User: My target is a glutaredoxin domain-containing protein from Cafeteria roenbergensis, and my binder is an antibody Fv.

Target: MPRLLTVSAASRAEDDSHDDFKPVSKVDTSNVSETISKIVTENPIVLFMKGTPQQPMCGFSNRVVMIMNMHGLPYHAVNVLADPAIREGIKAFSDWPTIPQLYVKGEFVGGCDIVSDMHEDGSLADTLKAAE

Starting design: VH: QVQLQQSDAELVKPGASVKISCKASGYTLIELVMHWVKQKPEQGLEWIGYIDIYEGDTKYNEKFKGKATLTADKSSSTAYMQLNSLTSEDSAVYFCKMIYRGYWGQGTTLTVSS VL: DIVMTQSQKFMSTSLGNRVSVTCKASQNIGKFLAWFQQKPGQSPKTLIYSATKRNSGVPDRFTGSGSGTDFTLTINNVQSEDLAEYFCQQYRRMPLTFGGGTKLEIK

Backbone model:
Amino acid sequence: MPRLLTVSAASRAEDDSHDDFKPVSKVDTSNVSETISKIVTENPIVLFMKGTPQQPMCGFSNRVVMIMNMHGLPYHAVNVLADPAIREGIKAFSDWPTIPQLYVKGEFVGGCDIVSDMHEDGSLADTLKAAE
Amino acid sequence: QVQLQQSDAELVKPGASVKISCKASGYTLIELVMHWVKQKPEQGLEWIGYIDIYEGDTKYNEKFKGKATLTADKSSSTAYMQLNSLTSEDSAVYFCKMIYRGYWGQGTTLTVSS
Amino acid sequence: DIVMTQSQKFMSTSLGNRVSVTCKASQNIGKFLAWFQQKPGQSPKTLIYSATKRNSGVPDRFTGSGSGTDFTLTINNVQSEDLAEYFCQQYRRMPLTFGGGTKLEIK
Repeated sequence: MPRLLTVSAASRAEDDSHDDFKPVSKVDTSNVSETISKIVTENPIVLFMKGTPQQPMCGFSNRVVMIMNMHGLPYHAVNVLADPAIREGIKAFSDWPTIPQLYVKGEFVGGCDIVSDMHEDGSLADTLKAAE
Repeated sequence: QVQLQQSDAELVKPGASVKISCKASGYTLIELVMHWVKQKPEQGLEWIGYIDIYEGDTKYNEKFKGKATLTADKSSSTAYMQLNSLTSEDSAVYFCKMIYRGYWGQGTTLTVSS
Repeated sequence: DIVMTQSQKFMSTSLGNRVSVTCKASQNIGKFLAWFQQKPGQSPKTLIYSATKRNSGVPDRFTGSGSGTDFTLTINNVQSEDLAEYFCQQYRRMPLTFGGGTKLEIK
């Protein structure tokens, strides 16, 4: 059940940097970086996307899913629309502004544009193969 | 082929504001995140920030918070940068660019002169 | 912030020679590095992205190498049109940062 993945509602003990002047955020991101790090290190290939591989919810996510289907390797998909903390946290984690985001062996590879270019020049196959 | 067309050069007085535009065209399916860069002679290139034209998300270099405000019109694929409280230190050439594959606008020269 | 250092501000060479422009990052940036060429009065032109990949239309006498913290742009068989300033830029972490530039003079 997806609601178990938001178990961090009881945030870690005190945030000692009570910065009231930061922009308002309703999403607790204090431990999301650790969650994302765990996901990308425990799974050889991870795609953070809008929607699911069976039902992508944006054209950029759909494009990457179509590319991944052409390569035929298994991967772990994370639907960021189901978890606002991950959606905001993944952009900070990678320092990359857009979704989708592809990770191989814990390393950020790129978003839709980079992955598409790598697919067209053949280097994506080599990158994905290294995860097996 | 992607093209980034910026608005014309501006000559303005200190204390004024200016709004520079950057229109993207000639693309099919490409992520439209517009970055802004300042170039002064002898001081090199500085990153100002970005805007995701589709989602409206922004991020600013701390140095430019309060100076620059980034907005976009997704229906026209146009990014805007407003510079406020202009001083002579804001005189520069300003570029819009996409970070990957190296699409650059032609530059917009801003001259702040009393 | 990641500091990008181009230790040579000026370089001088002759036609046909080989030159190397270096760039050092203060932190590991993997291959998230680009090289730009800027001629006087013009906007920058991207030569290399992903540290080693030539952009469309760039002559193969331009090559990029390196990964992590140490990067090199090599120009083989230097031509008169290569008179320009060359910048590196990292795009791994925000804020995006640029090297100070290397001006190439052709004698």

What is the site like?

Advisor: It spans helices, loops and a short stretch of strand. Phe60, Trp96, Pro97, Phe108 and Ile114 offer nonpolar surface; Lys50, Arg63, Arg87 and Lys91 are basic; Asp95, Asp113, Asp117 and Asp121 are acidic.

Target residues have no prefix, while H: and L: mark the binder's heavy and light chains, numbered sequentially rather than by an antibody scheme. All structures and binding outcomes here are computed predictions, not measurements. Each mutant is made from, and compared with, the baseline, the best design so far.

User: Is there any binding penalty from H:I30V?

Advisor: Yes, a large predicted penalty. H:Ile30, in CDR-H1, only grazes Phe60 and Asp113, yet removing one methyl group leaves the antibody without a reliable placement. Such faint contacts don't explain the loss.

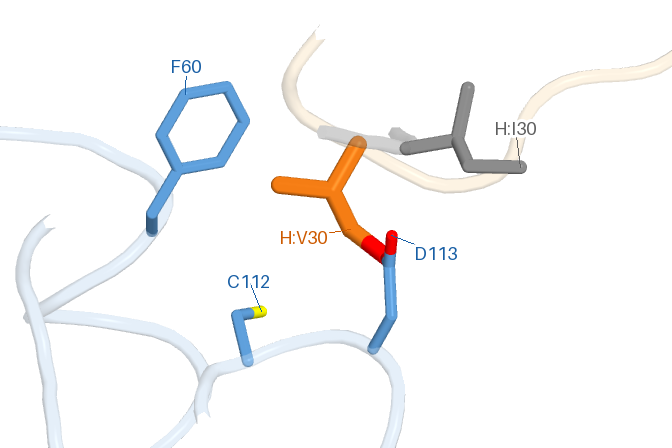
H:I30V beside Phe60, Cys112 and Asp113, with the old side chain gray, the new one orange and target residues blue. Each close-up shows one of several predicted models, with close polar atoms joined by dashes; the text follows the consensus of the predictions, so the two can differ.

User: Is the mutant with H:Y54R, H:E55P and H:R101A a tighter or looser binder than the baseline?

Advisor: Far looser, as modelled, with no dependable pose. In the baseline's CDR-H2, H:Tyr54 rests on Phe60 and H:Glu55 forms salt bridges with Lys50, Arg87 and Lys91; in CDR-H3, H:Arg101 pairs with Asp117. Proline and alanine cannot make those bridges, and the new arginine may be repelled by the basic patch, but the blame can't be divided.

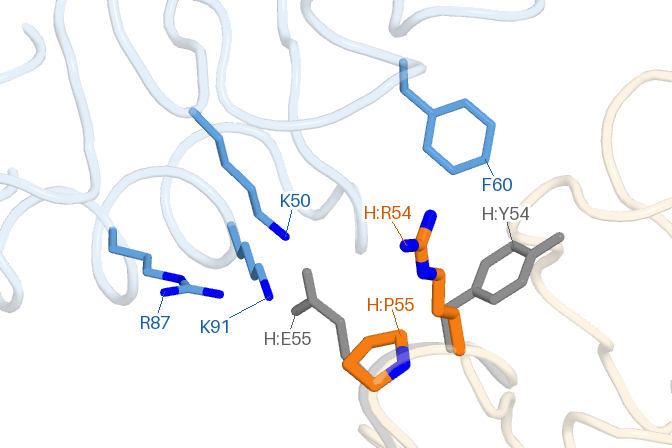
H:Y54R and H:E55P laid onto the baseline pose, near Lys50, Phe60, Arg87 and Lys91.

User: Does H:Y100R bind more tightly than the baseline?

Advisor: No, it is predicted to bind much less tightly. H:Tyr100, in CDR-H3, lies against Asp113, Ile114 and Asp117, whereas the mutant can't be placed with confidence. Despite the acidic neighbours, this spot may need a ring's packing more than a positive charge.

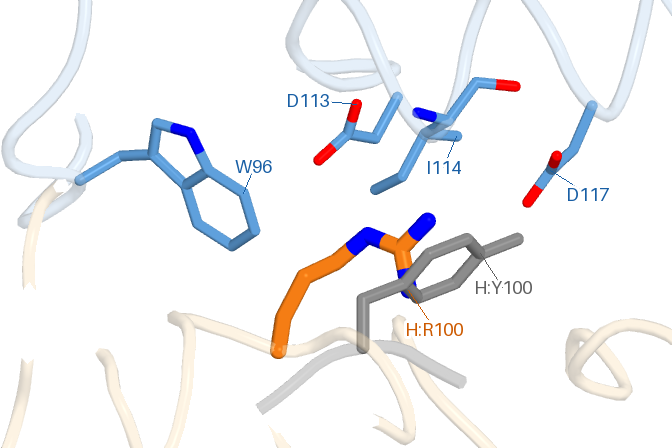
H:Y100R with Trp96, Asp113, Ile114 and Asp117.

User: For tighter binding, is the mutant with H:D57E, H:R101Y and L:Y91F worth synthesizing?

Advisor: No, it is expected to bind far worse. In the baseline, H:Asp57 bridges to Lys91, H:Arg101 bridges to Asp117, and L:Tyr91 brushes Trp96. No trustworthy complex emerges for the mutant. Losing the arginine's charge is one plausible cause.

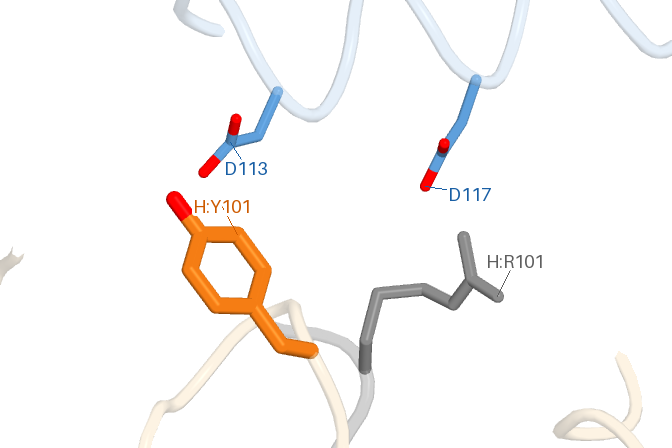
H:R101Y laid onto the baseline pose, near Asp113 and Asp117.

User: Does H:L29F improve affinity?

Advisor: No, predicted affinity drops sharply, so the starting design remains the baseline. H:Leu29, in CDR-H1, sits against Phe60 and Arg63; with phenylalanine, the pose is uncertain. The larger ring may be hard to accommodate among this design's other residues.

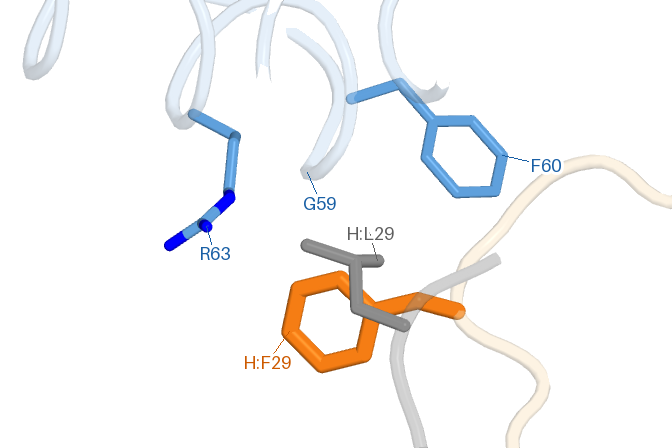
H:L29F laid onto the baseline pose, near Gly59, Phe60 and Arg63.

User: Any binding penalty from L:Y91F alone?

Advisor: None; it's a predicted bonus, and this mutant becomes the baseline. In CDR-L3, the tyrosine hardly reaches Trp96, but phenylalanine packs against it, probably because shedding the hydroxyl suits that nonpolar contact. L:Arg93 also gains a salt bridge to Asp95. Meanwhile H:Tyr54 leaves Phe60, and H:Glu31 loses its hydrogen bond to the Cys112 backbone and its packing against Asp113. The earlier setback involving L:Y91F therefore likely comes from its companions.

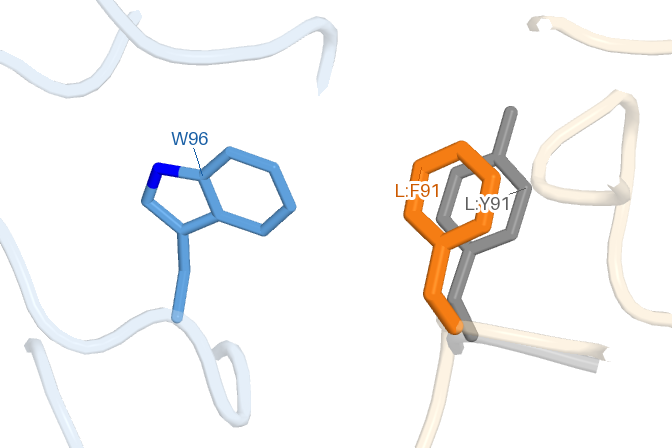
L:Y91F beside Trp96.

User: With H:D57N, H:R101P and L:K53S, is binding tighter or looser?

Advisor: Much looser, by prediction. Each substitution removes a salt bridge: H:Asn57 lets go of Lys91, H:Pro101 gives up Asp117 and merely skims Asp113, and L:Ser53, in CDR-L2, scarcely reaches Asp121. The antibody shifts, bringing L:Tyr49 onto Asp117 and taking H:Leu29 off Arg63. Together, these charge pairs seem to hold the orientation, though proline may also distort CDR-H3.

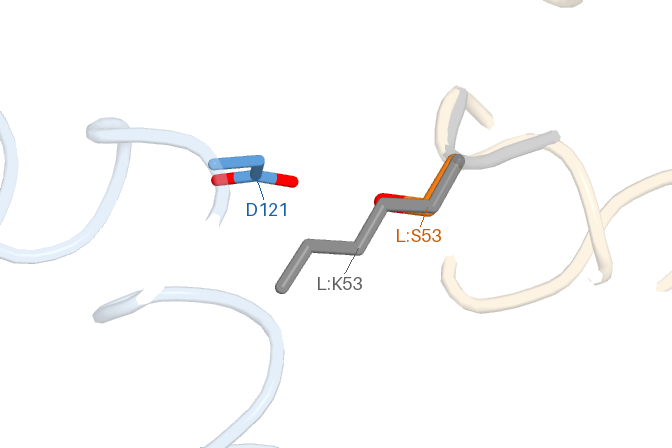
L:K53S near Asp121, with the baseline laid onto the new pose.

User: Does the mutant with H:L29R, H:Y100F and L:Y49F bind more tightly?

Advisor: Yes, more tightly in the prediction, and all three substitutions carry forward. H:Phe100 loses tyrosine's hydrogen bond to Asp117 but still covers Asp113, Ile114 and Asp117. In the framework, L:Phe49 trades a faint touch on Asp117 for packing against Ile114, a natural partner for a nonpolar ring. H:Arg29 gives up Gly59 and Phe60 and stays against Arg63 despite their like charges, so it may simply be tolerated. Elsewhere, L:Lys53 gains a bridge to Asp117, and the H:Glu31 backbone hydrogen-bonds to Asp113. No single substitution can take the credit.

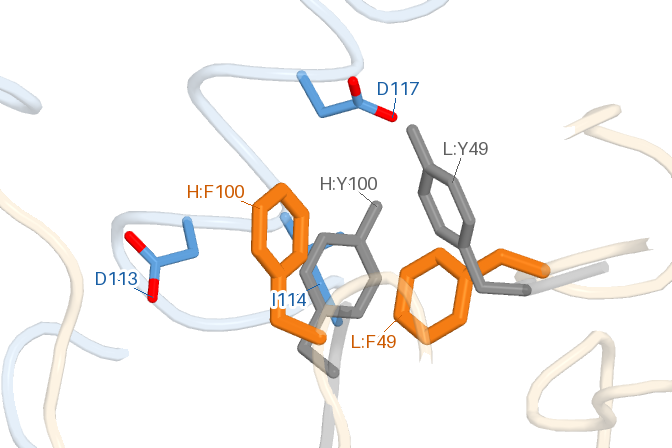
H:Y100F and L:Y49F with Asp113, Ile114 and Asp117.

User: Is the mutant with H:R29F, H:M34F and H:Y54D worth making?

Advisor: Yes, likely worth it: predicted binding improves, making this the baseline. H:Phe29 lies across Gly59, Phe60 and Arg63 and removes the like-charge pairing. Heavy position 34 has no stable target contact before or after, and H:Asp54 just brushes Phe60, where the tyrosine has no lasting contact. H:Glu31 gains packing against Cys112 and hydrogen bonds to the Cys112 and Asp113 backbones.

Since H:L29F fares badly in the starting design, the ring's value apparently depends on the surrounding sequence.

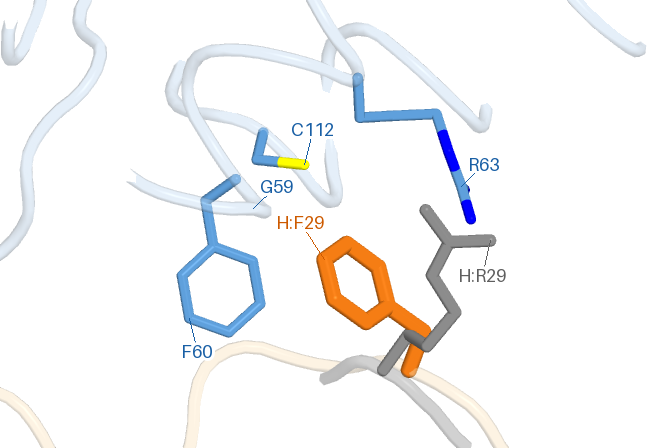
H:R29F with Gly59, Phe60, Arg63 and Cys112.

User: Do H:E31K, H:E55I and H:F100W together improve affinity?

Advisor: No, computed affinity falls steeply, and no convincing pose remains. H:Glu31 hydrogen-bonds to Thr98 and the Cys112 and Asp113 backbones, and lysine cannot replace a carboxylate as an acceptor. Isoleucine forfeits the H:Glu55 salt bridges, while tryptophan may crowd the space H:Phe100 fills beside Ile114. Any of these could contribute.

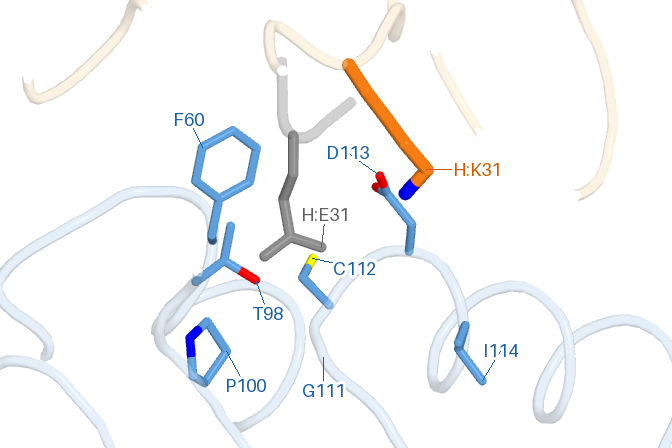
H:E31K laid onto the baseline pose, near Phe60, Thr98, Cys112 and Asp113.

User: Any penalty from combining H:R101Y, L:F32P and L:R92Y?

Advisor: Yes, a heavy one is predicted, and the binding geometry becomes unclear. The substitutions replace H:Arg101, which pairs with Asp117; L:Phe32, which rests on Phe108; and L:Arg92, which hydrogen-bonds to the Ser94 backbone. Disturbing these separate footholds at once is probably too much, and proline may also reshape CDR-L1.

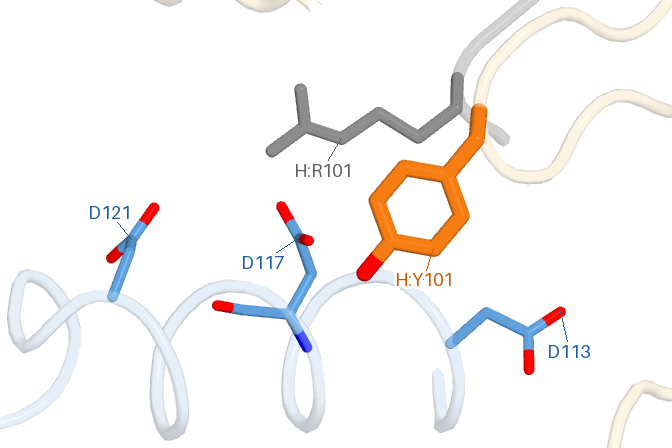
H:R101Y laid onto the baseline pose, near Asp113, Asp117 and Asp121.

User: Is H:E55Q a tighter or looser binder?

Advisor: Neither; predicted affinity roughly matches the baseline, which stays. H:Glu55 bridges to Lys50, Arg87 and Lys91, while neutral glutamine only grazes the first two. Those bridges seem to add little net benefit, perhaps because pairing charges means stripping water from them.

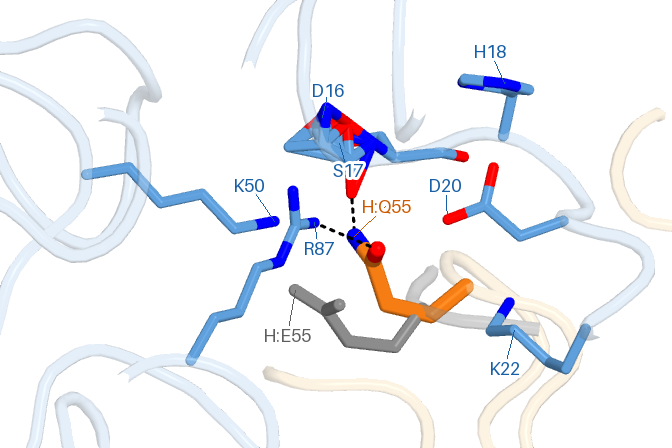
H:E55Q near Lys22, Lys50 and Arg87, with the baseline laid onto the new pose.

User: Does the mutant with H:F29S, H:I30T and H:F100Y bind more tightly?

Advisor: No, far less tightly, as modelled. H:Phe29 covers Gly59, Phe60 and Arg63, and H:Ile30 leans on Asp113, but their small polar replacements hardly reach Phe60 and Asp113. H:Glu31 loses its hold on Cys112 and the Asp113 backbone. H:Tyr100 keeps the ring's packing and restores the Asp117 hydrogen bond, and L:Arg93 bridges to Asp95, but these gains apparently can't offset a loosened CDR-H1.

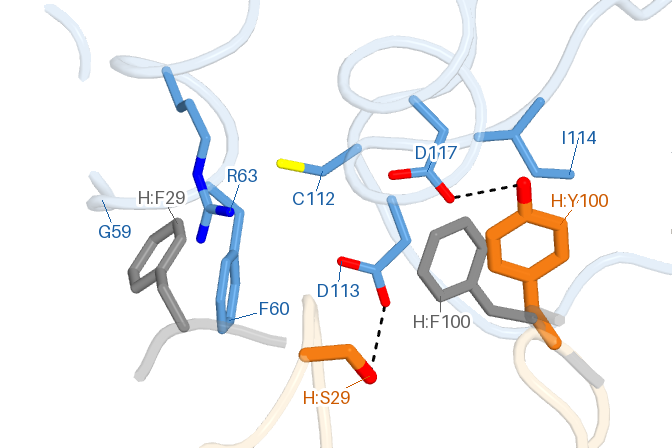
H:F100Y and H:F29S with Phe60, Arg63, Asp113, Ile114 and Asp117.

User: Is the mutant with H:D52V, L:F49H and L:R92H worth synthesizing?

Advisor: No, it is expected to bind worse. In CDR-H2, H:Val52 settles against Pro97, which aspartate only skims. However, L:His49 exchanges the Ile114 packing for a glancing contact with Asp117, and L:His92 loses the hydrogen bond to the Ser94 backbone. H:Glu31 also loses its bonds to Thr98 and Cys112. These losses plausibly outweigh the new nonpolar contact.

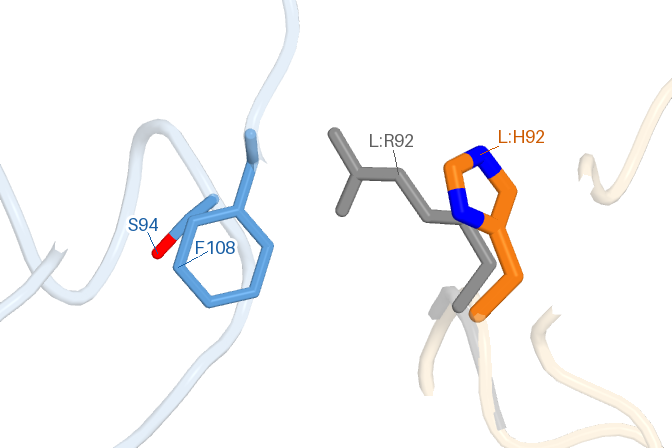
L:R92H with Ser94 and Phe108.

User: Do H:F29N, H:F100N and L:F32W improve affinity?

Advisor: No, predicted affinity drops greatly. L:Trp32 reaches beyond Phe108 to Trp96, Gly110 and Ile114, but the asparagines keep only traces of the rings' contacts: H:Asn29 with Phe60, and H:Asn100 with Asp113, Ile114 and Asp117. The pose moves, L:Phe49 meets Asp117, and H:Glu31 again loses its Thr98 and Cys112 bonds. Broader light-chain packing doesn't appear to compensate for the missing heavy-chain rings.

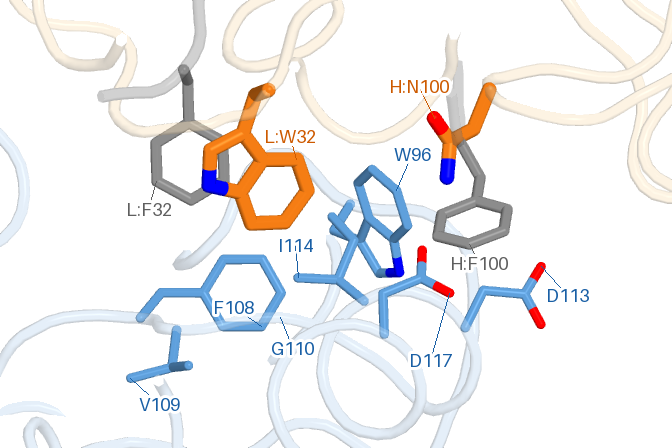
L:F32W and H:F100N with Trp96, Phe108, Asp113, Ile114 and Asp117.

User: Which design is best overall?

Advisor: The baseline established by H:R29F, H:M34F and H:Y54D. It differs from the start by H:L29F, H:M34F, H:Y54D, H:Y100F, L:Y49F and L:Y91F, and is predicted to bind far better, with a confidently modelled interface.

Final design: VH: QVQLQQSDAELVKPGASVKISCKASGYTFIELVFHWVKQKPEQGLEWIGYIDIDEGDTKYNEKFKGKATLTADKSSSTAYMQLNSLTSEDSAVYFCKMIFRGYWGQGTTLTVSS VL: DIVMTQSQKFMSTSLGNRVSVTCKASQNIGKFLAWFQQKPGQSPKTLIFSATKRNSGVPDRFTGSGSGTDFTLTINNVQSEDLAEYFCQQFRRMPLTFGGGTKLEIK

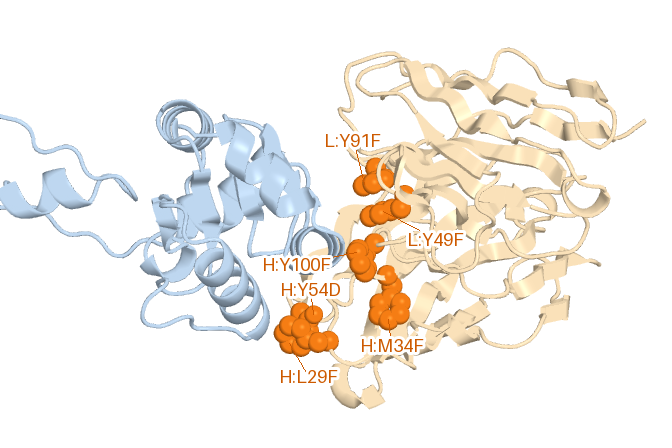
The final complex, with the target pale blue, the binder pale orange and side chains that differ from the start as orange spheres.

User: What does this target want from a binder?

Advisor: The predictions favor phenylalanine rings across the site: L:Phe91 on Trp96, H:Phe100 and L:Phe49 around Ile114, and, in a suitable sequence context, H:Phe29 across Gly59, Phe60 and Arg63. Only L:Y91F shows its benefit in isolation.

They also favor keeping the H:Glu31 carboxylate against Thr98 and the Cys112 and Asp113 backbones, positive H:Arg101 and L:Lys53 facing the Asp117 and Asp121 patch, and L:Arg92 bonded to Ser94, although that evidence comes from combined substitutions. The charge on H:Glu55 appears dispensable.

They disfavor shortening H:Ile30, putting arginine at heavy position 100, and combinations that place small polar residues at heavy positions 29 or 100 or remove H:Arg101.